A minibinder against an Ltp-like lipoprotein from Microlunatus

The target is a putative surface-exposed lipoprotein with an Ltp-like helix-turn-helix region, from Microlunatus sp. Gsoil 973. Its sequence, which may be a single domain of the protein, is: MGGMSKKGLIDQLSSPYGEGFDRADAKFAVNHITVNWNHQAALSAESYLEMGGMSESALIDQLHSPYGEQFTLKQARYGAHYAYTHH

The starting binder has 70 residues: MTTKEIMYEVLQVLKKKKGISKETKKKIEEFIKAVLKTPDEVVDKFYFLAKTNPEYKGKSFNDLLVELNA

Structure prediction before any mutation:
């Protein structure tokens, strides 16, 4: 099971190549749901580890990257650390 | 929360937002139906592919789910 970042979800909902919703509407909707984004980062990190080994630093980069999961750096560090200590 | 649960919740909020057209509300309702029909693990797989596989990156998740259930 993979996790979702707030920014990644907004992008998927509002991209003309994705769902195509108005970006302001997508931001509104995502900001009005209750989600533990740190936990989502942990879920995402666990999915990457299950696919194959990655160093913790590589995992943080993948989780934070604007071309990857787009978690905040704090969330990415939390998620990567959690996955390494609990996998 | 699972990806399916997050998608369900965000689509419900989006559907109820003031100013959303009837056409958009119908699109959202069909998307919600497709999400509900689809097992959690399938939703996770498609979303993970959309994030990690260049062939799936940026593709509409709604379109993929509708195609699966067609």
């Amino acid at each position: 099971m993979g996790g979702m970042s707030k920014k990644g979800l907004i992008d998927q909902l509002s991209s003309p190549y994705g769902e195509g919703f108005d970006r302001a509407d997508a931001k509104f909707a995502v900001n009005h749901i209750t989600v533990n984004w740190n936990h989502q980062a942990a879920l995402s990190a666990e999915s990457y580890l299950e696919m194959g080994g990655m160093s913790e630093s590589a995992l943080i980069d993948q989780l934070h990257s604007p071309y990857g999961e787009q978690f905040t750096l704090k969330q990415a560090r939390y998620g990567a650390h959690y996955a390494y200590t609990h996998h | 929360m699972t990806t399916k649960e997050i998608m369900y919740e965000v689509l419900q909020v989006l559907k109820k937002k003031k100013g959303i057209s009837k056409e958009t509300k119908k699109k959202i309702e069909e998307f919600i139906k497709a999400v509900l029909k689809t097992p959690d693990e399938v939703v996770d797989k498609f979303y993970f592919l959309a994030k990690t596989n260049p062939e799936y990156k940026g593709k509409s998740f709604n379109d993929l789910l509708v195609e699966l259930n067609a």

The site combines a largely nonpolar surface, formed by target M4, L9, L13, F21, A29, V30, I33 and V35, with the acidic target residues E19 and D25. The binder lays its first helix along that surface. Its second helix meets target F21, its third meets the target's N-terminus, and the start of its fourth hydrogen-bonds to target E19. All structures and outcomes here come from a structure prediction model, and real binding may differ.

Trial 1, I6L/L14D/Y47E, is likely detrimental to binding relative to the starting design. In the first helix, I6 rests against target M4, V35 and Q40, and L14 against target F21, D25 and A29; Y47, in the third, meets target M4. Afterwards the binder sits differently, L6 only grazes target T34, and neither new carboxylate finds a lasting partner. Burying those charges would probably be costly, though the edits cannot be separated. The starting design remains the current lead.

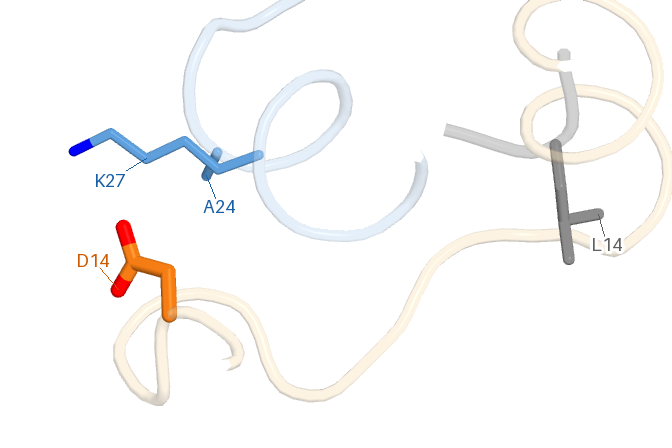
L14D near target A24 and K27, with the old binder laid onto the new pose, the old side chain gray, the new one orange and target residues blue. The close-ups each come from a single predicted structure, whose polar contacts are dashed; the text goes by what most predictions agree on, which may be fewer bonds.

Trial 2 is F48I/F61M, and the predicted verdict is an equivalent binder, so it is not kept. Position 48, in the third helix, loses its contact with target M51. Position 61, in the fourth, still hydrogen-bonds to target E19 through its backbone, which needs no particular side chain, and the binder's S60 settles against the same glutamate.

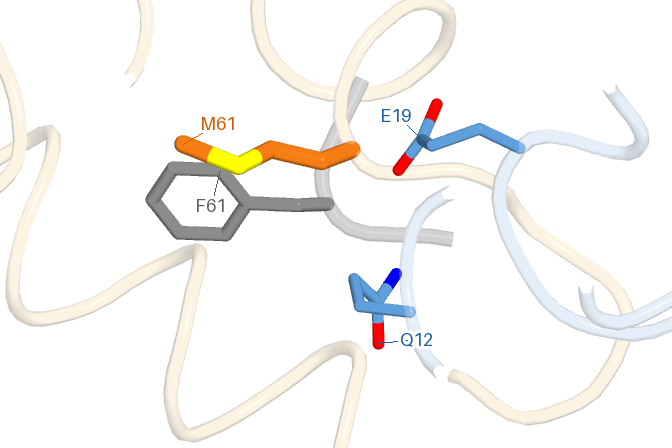
F61M with target Q12 and E19.

With M7W, in trial 3, the binder is predicted to bind about as tightly as before. M7, in the first helix, only brushes target L9 and L13, whereas the indole lies against both and reaches target Q12 and E19. N62 adds a hydrogen bond to target E19, but V10 leaves target A29 and V30, and T24 leaves target F21. Gains and losses may cancel, and the current lead stands.

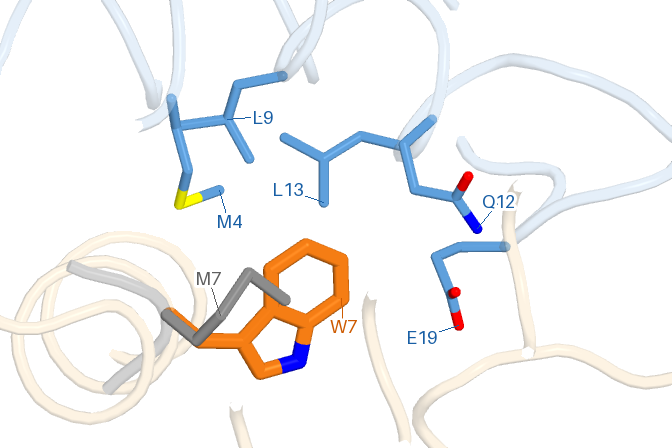
M7W among target M4, L9, Q12, L13 and E19.

For V42A, trial 4, the computed result is essentially unaltered binding. Neither valine nor alanine at this third-helix position engages the target, and the edit is not kept.

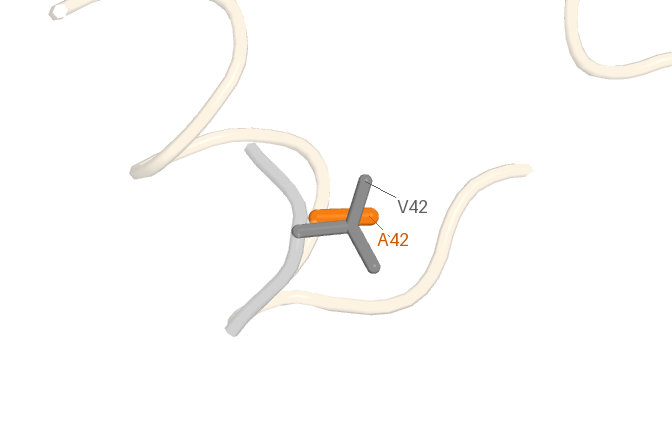
V42A, with no target residue close enough to draw.

Trial 5, D44L/K51S/F61S, is predicted to be neutral for binding. In the third helix, L44 keeps the aspartate's contact with target M1 and adds target G2. K51 gives up a salt bridge to target E69 and a hydrogen bond to the backbone of target G3, leaving a serine against target Q12. S61 adds a side-chain hydrogen bond to target E19, while the binder's M1 loses its backbone bond to target Q40. It looks like an even trade, and nothing is carried forward.

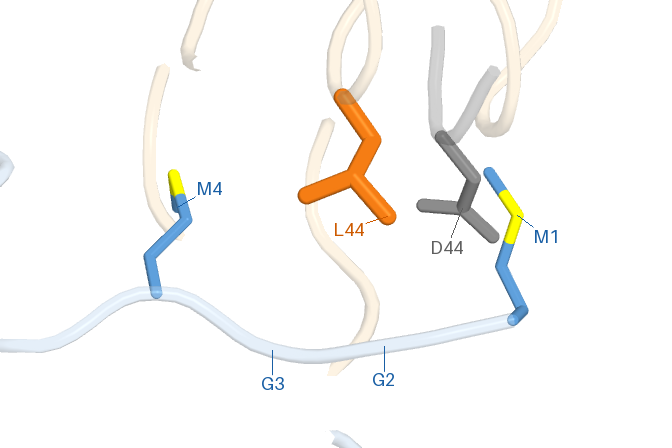
D44L beside target M1, G2, G3 and M4.

Trial 6 is I6L/I28K/F48L, and the predicted verdict is a severely impaired binder. L6 keeps target M4 and V35 but exchanges target Q40 for L9, and V10 comes away from target V30 and I33. In the second helix, K28 stays against target F21 and gains a salt bridge to target D25. L48 loses target M51, a loss tolerated in trial 2. That makes disturbed first-helix packing, or a charge beside the target's aromatic ring, the likelier cause.

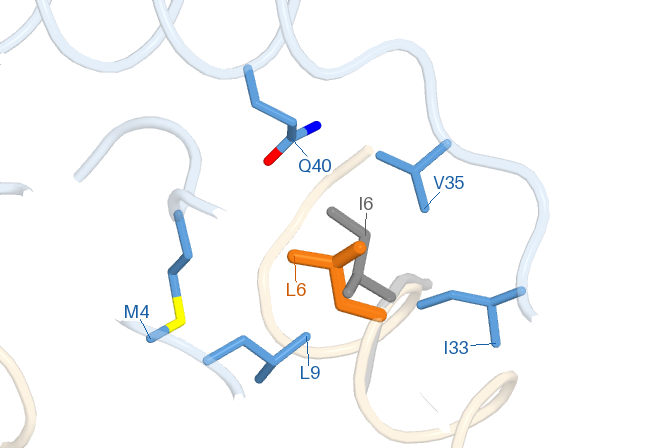
I6L with target M4, L9, I33, V35 and Q40.

With L14H/K27N, in trial 7, the binder is expected to bind less tightly. H14 retains the leucine's neighbours, target F21, D25 and A29, but brings a polar ring to a mostly nonpolar spot. In the second helix, K27 lies along target F21 and hydrogen-bonds to the backbone of target E19; the shorter asparagine loses the bond and hardly reaches the ring. Either change could be responsible.

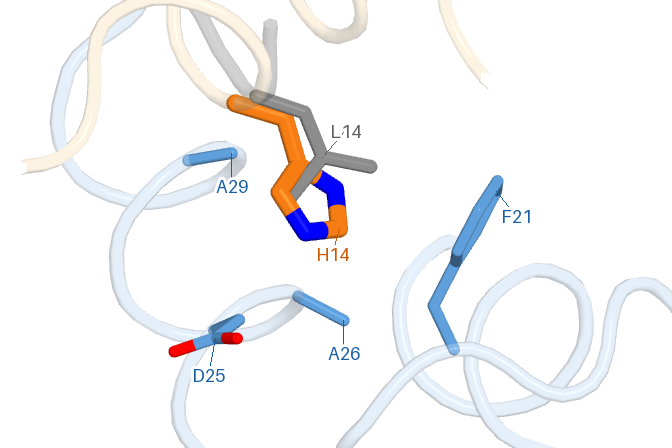
L14H with target F21, D25, A26 and A29.

For V35L/Y47F, trial 8, computed binding is about unchanged. Binder position 35, in the second helix, stays out of the interface. F47 meets target M4 as the tyrosine does, suggesting that the hydroxyl contributes little here. The starting design is still the current lead.

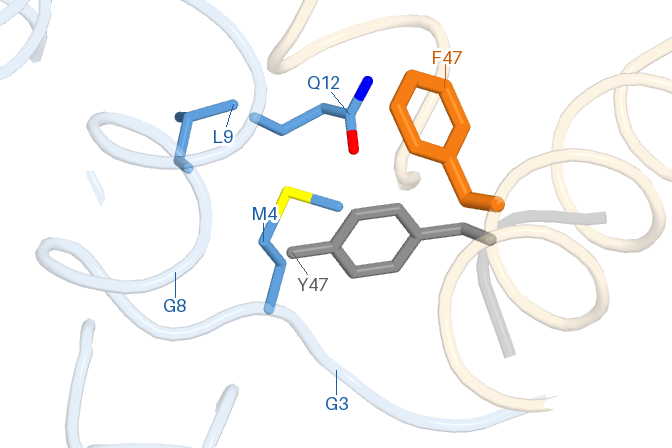
Y47F with target G3, M4, G8, L9 and Q12.

Trial 9, L14F/F31H, is predicted to be detrimental to binding. F14 keeps the leucine's contacts and adds target L13 and A26. In the second helix, F31 rests against target E19, whereas H31 only skims target E19 and F21. The larger residue at 14 may crowd its site, or the loss at 31 may outweigh any gain.

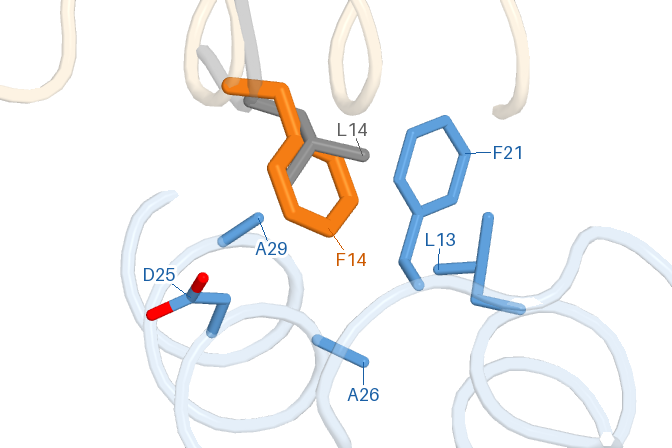
L14F with target L13, F21, D25, A26 and A29.

Trial 10 is L11I/S60W, and the model's verdict is an impaired binder. In the first helix, I11 firms up a marginal contact with target F21. In the loop before the fourth helix, W60 spreads over target G18, E19 and G20 but loses the serine's hydrogen bond to that glutamate. The bonds from K27 and the F61 backbone to target E19 go too, although Y47 gains one. Added bulk seems a poor substitute for this polar network.

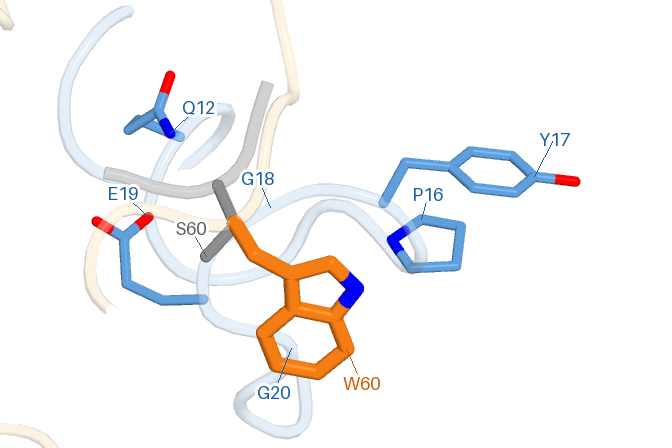
S60W beside target Q12 and the stretch from P16 to G20.

With V13T/D44E/F61L, in trial 11, the binder is predicted to bind more tightly. In the first helix, T13 keeps target A29 but loses target F28. E44, one methylene longer than aspartate, stays against target M1 and now hydrogen-bonds to the backbone of target G2, while F48 gains contact with target G2 and G3. L61 preserves the backbone bond to target E19. A closer fit to the target's N-terminus is a plausible reason, but no single edit can take the credit. This becomes the current lead.

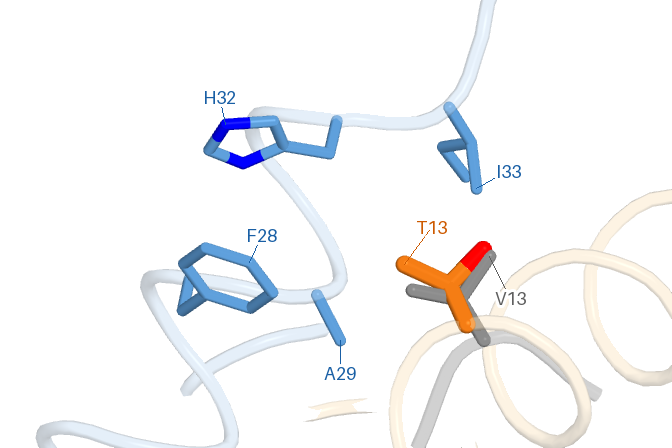
V13T with target F28, A29, H32 and I33.

Trial 12 repeats M7W on the new background, and the computed result is tighter binding. The indole again replaces glancing methionine contacts with packing against target L9, Q12, L13 and E19, and N62 again gains a hydrogen bond to target E19. T13 picks up target F28, while V10 loses target A29, V30 and I33. These changes resemble those of trial 3 and do not clearly explain the different outcome; the tryptophan's value apparently depends on the rest of the binder. W7 joins the current lead.

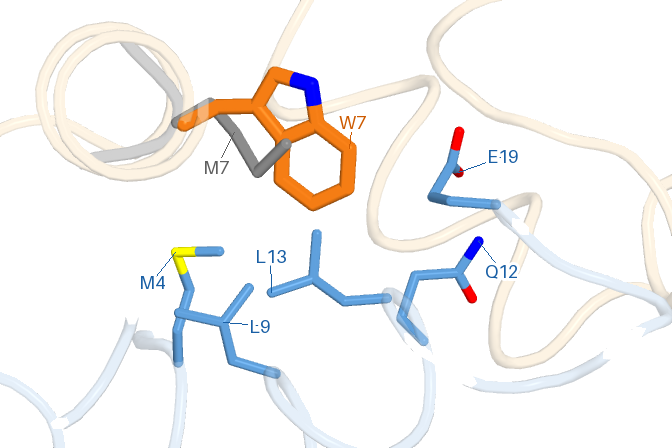
M7W with target M4, L9, Q12, L13 and E19.

Trial 13, M1I/L61Y, is expected to be strongly detrimental relative to the current lead. The binder's first residue loses its backbone hydrogen bond to target Q40 and makes only faint contact with target T34, V35 and Q40. Y61 keeps its backbone bond to target E19, but W7 and S60 no longer lie against that residue, and new contacts from I6 and V10 do not compensate. Since trial 5 loses the bond to target Q40 at no net cost, the disturbance around target E19 may matter more.

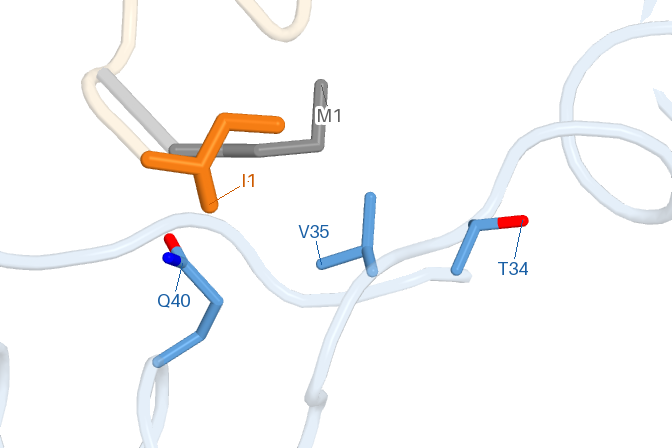
M1I with target T34, V35 and Q40.

Trial 14 is M1P/I6F/L14M, and the predicted verdict is a greatly impaired binder. P1 loses the bond to target Q40, and F6 leaves target M4 and V35 for L9. M14 keeps the leucine's contacts and adds target L13. T3 loses target M4 and W7 loses target L9 and Q12, while T13 gains target H32 and I33. The start of the first helix appears displaced, perhaps by the bulky ring at 6.

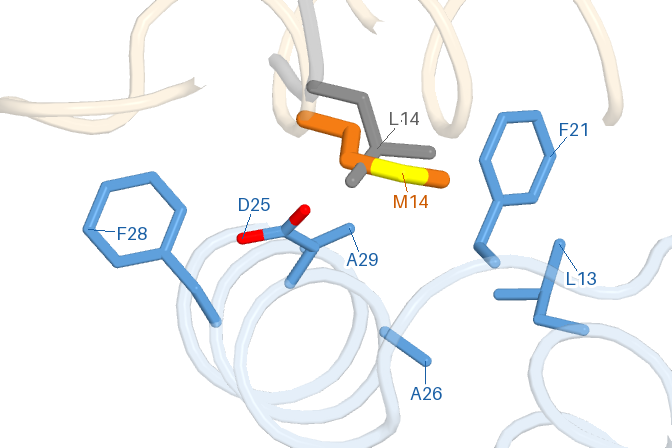
L14M with target L13, F21, D25, A26, F28 and A29.

With V42A/L68A, in trial 15, the binder is modelled as binding more tightly. Neither position, in the third and fourth helices respectively, engages the target before or after. Elsewhere V10 regains target A29, V30 and I33, while E9 loses target I33, T13 loses target F28, and N62 loses its extra bond to target E19. The effect is presumably indirect, perhaps a resettling of the helices. V42A alone is neutral in trial 4, but on another background, so L68A is not isolated as the cause. Both edits enter the current lead.

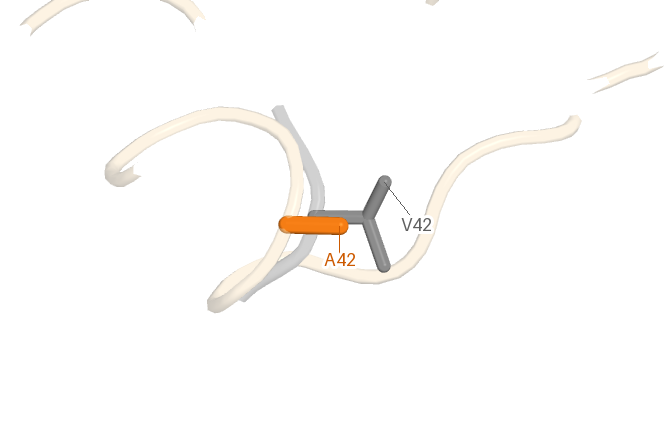
V42A, with no target residue near enough to show.

For I6S, trial 16, the computed result is much weaker binding. Isoleucine fills the space against target M4, V35 and Q40, whereas serine scarcely reaches target M4, I33 and V35. The binder's M1 loses its bond to target Q40, and K17 and I20 lose packing with target F28 and D25 respectively, despite some new contacts elsewhere. As a lone edit, this is good evidence that position 6 needs nonpolar bulk.

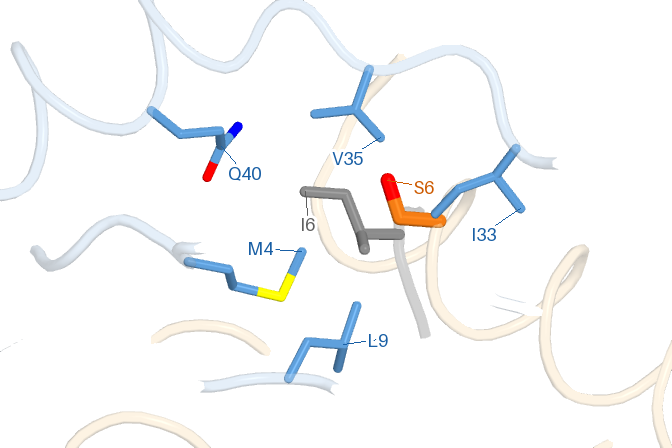
I6S with target M4, L9, I33, V35 and Q40.

The best design is that of trial 15, which carries M7W/V13T/V42A/D44E/F61L/L68A and is predicted to bind far better than the start. Its sequence is: MTTKEIWYEVLQTLKKKKGISKETKKKIEEFIKAVLKTPDEAVEKFYFLAKTNPEYKGKSLNDLLVEANA

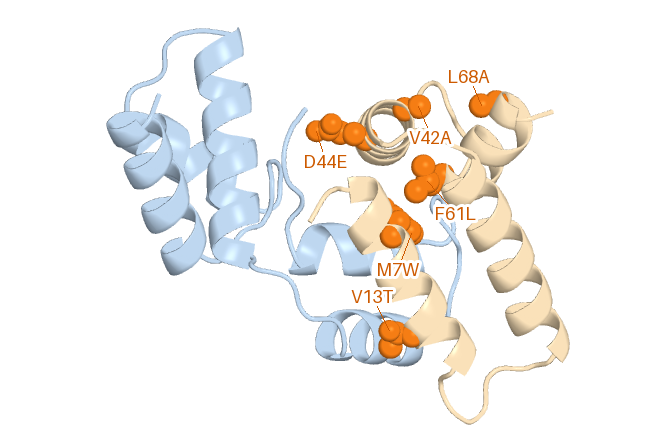
The final complex, with the target pale blue, the binder pale orange and side chains that differ from the start as orange spheres.

The predictions favor a binder with a closely fitted nonpolar face on its first helix: I6 against target M4 and V35, V10 against target L13, A29, V30 and I33, and L14 against target F21 and A29. In a suitable background, tryptophan at 7 improves this face by covering target L9, Q12, L13 and E19. Serine at 6 is very costly, and every variant that replaces I6 or L14 fares worse, even with another hydrophobic residue, although all except I6S include other edits. Variants replacing the binder's M1 also do badly, with the same caveat.

They also favor keeping K27, I28 and F31 around target F21, and preserving the hydrogen bonds to target E19 from K27, S60 and the backbone at 61 and 62. Position 61 accepts several side chains, and the third helix is fairly forgiving, with the best design combining E44 and A42 there with T13, L61 and A68. The changes to avoid are those that put polar or charged groups on the nonpolar face, or add bulk at the expense of the network around target E19.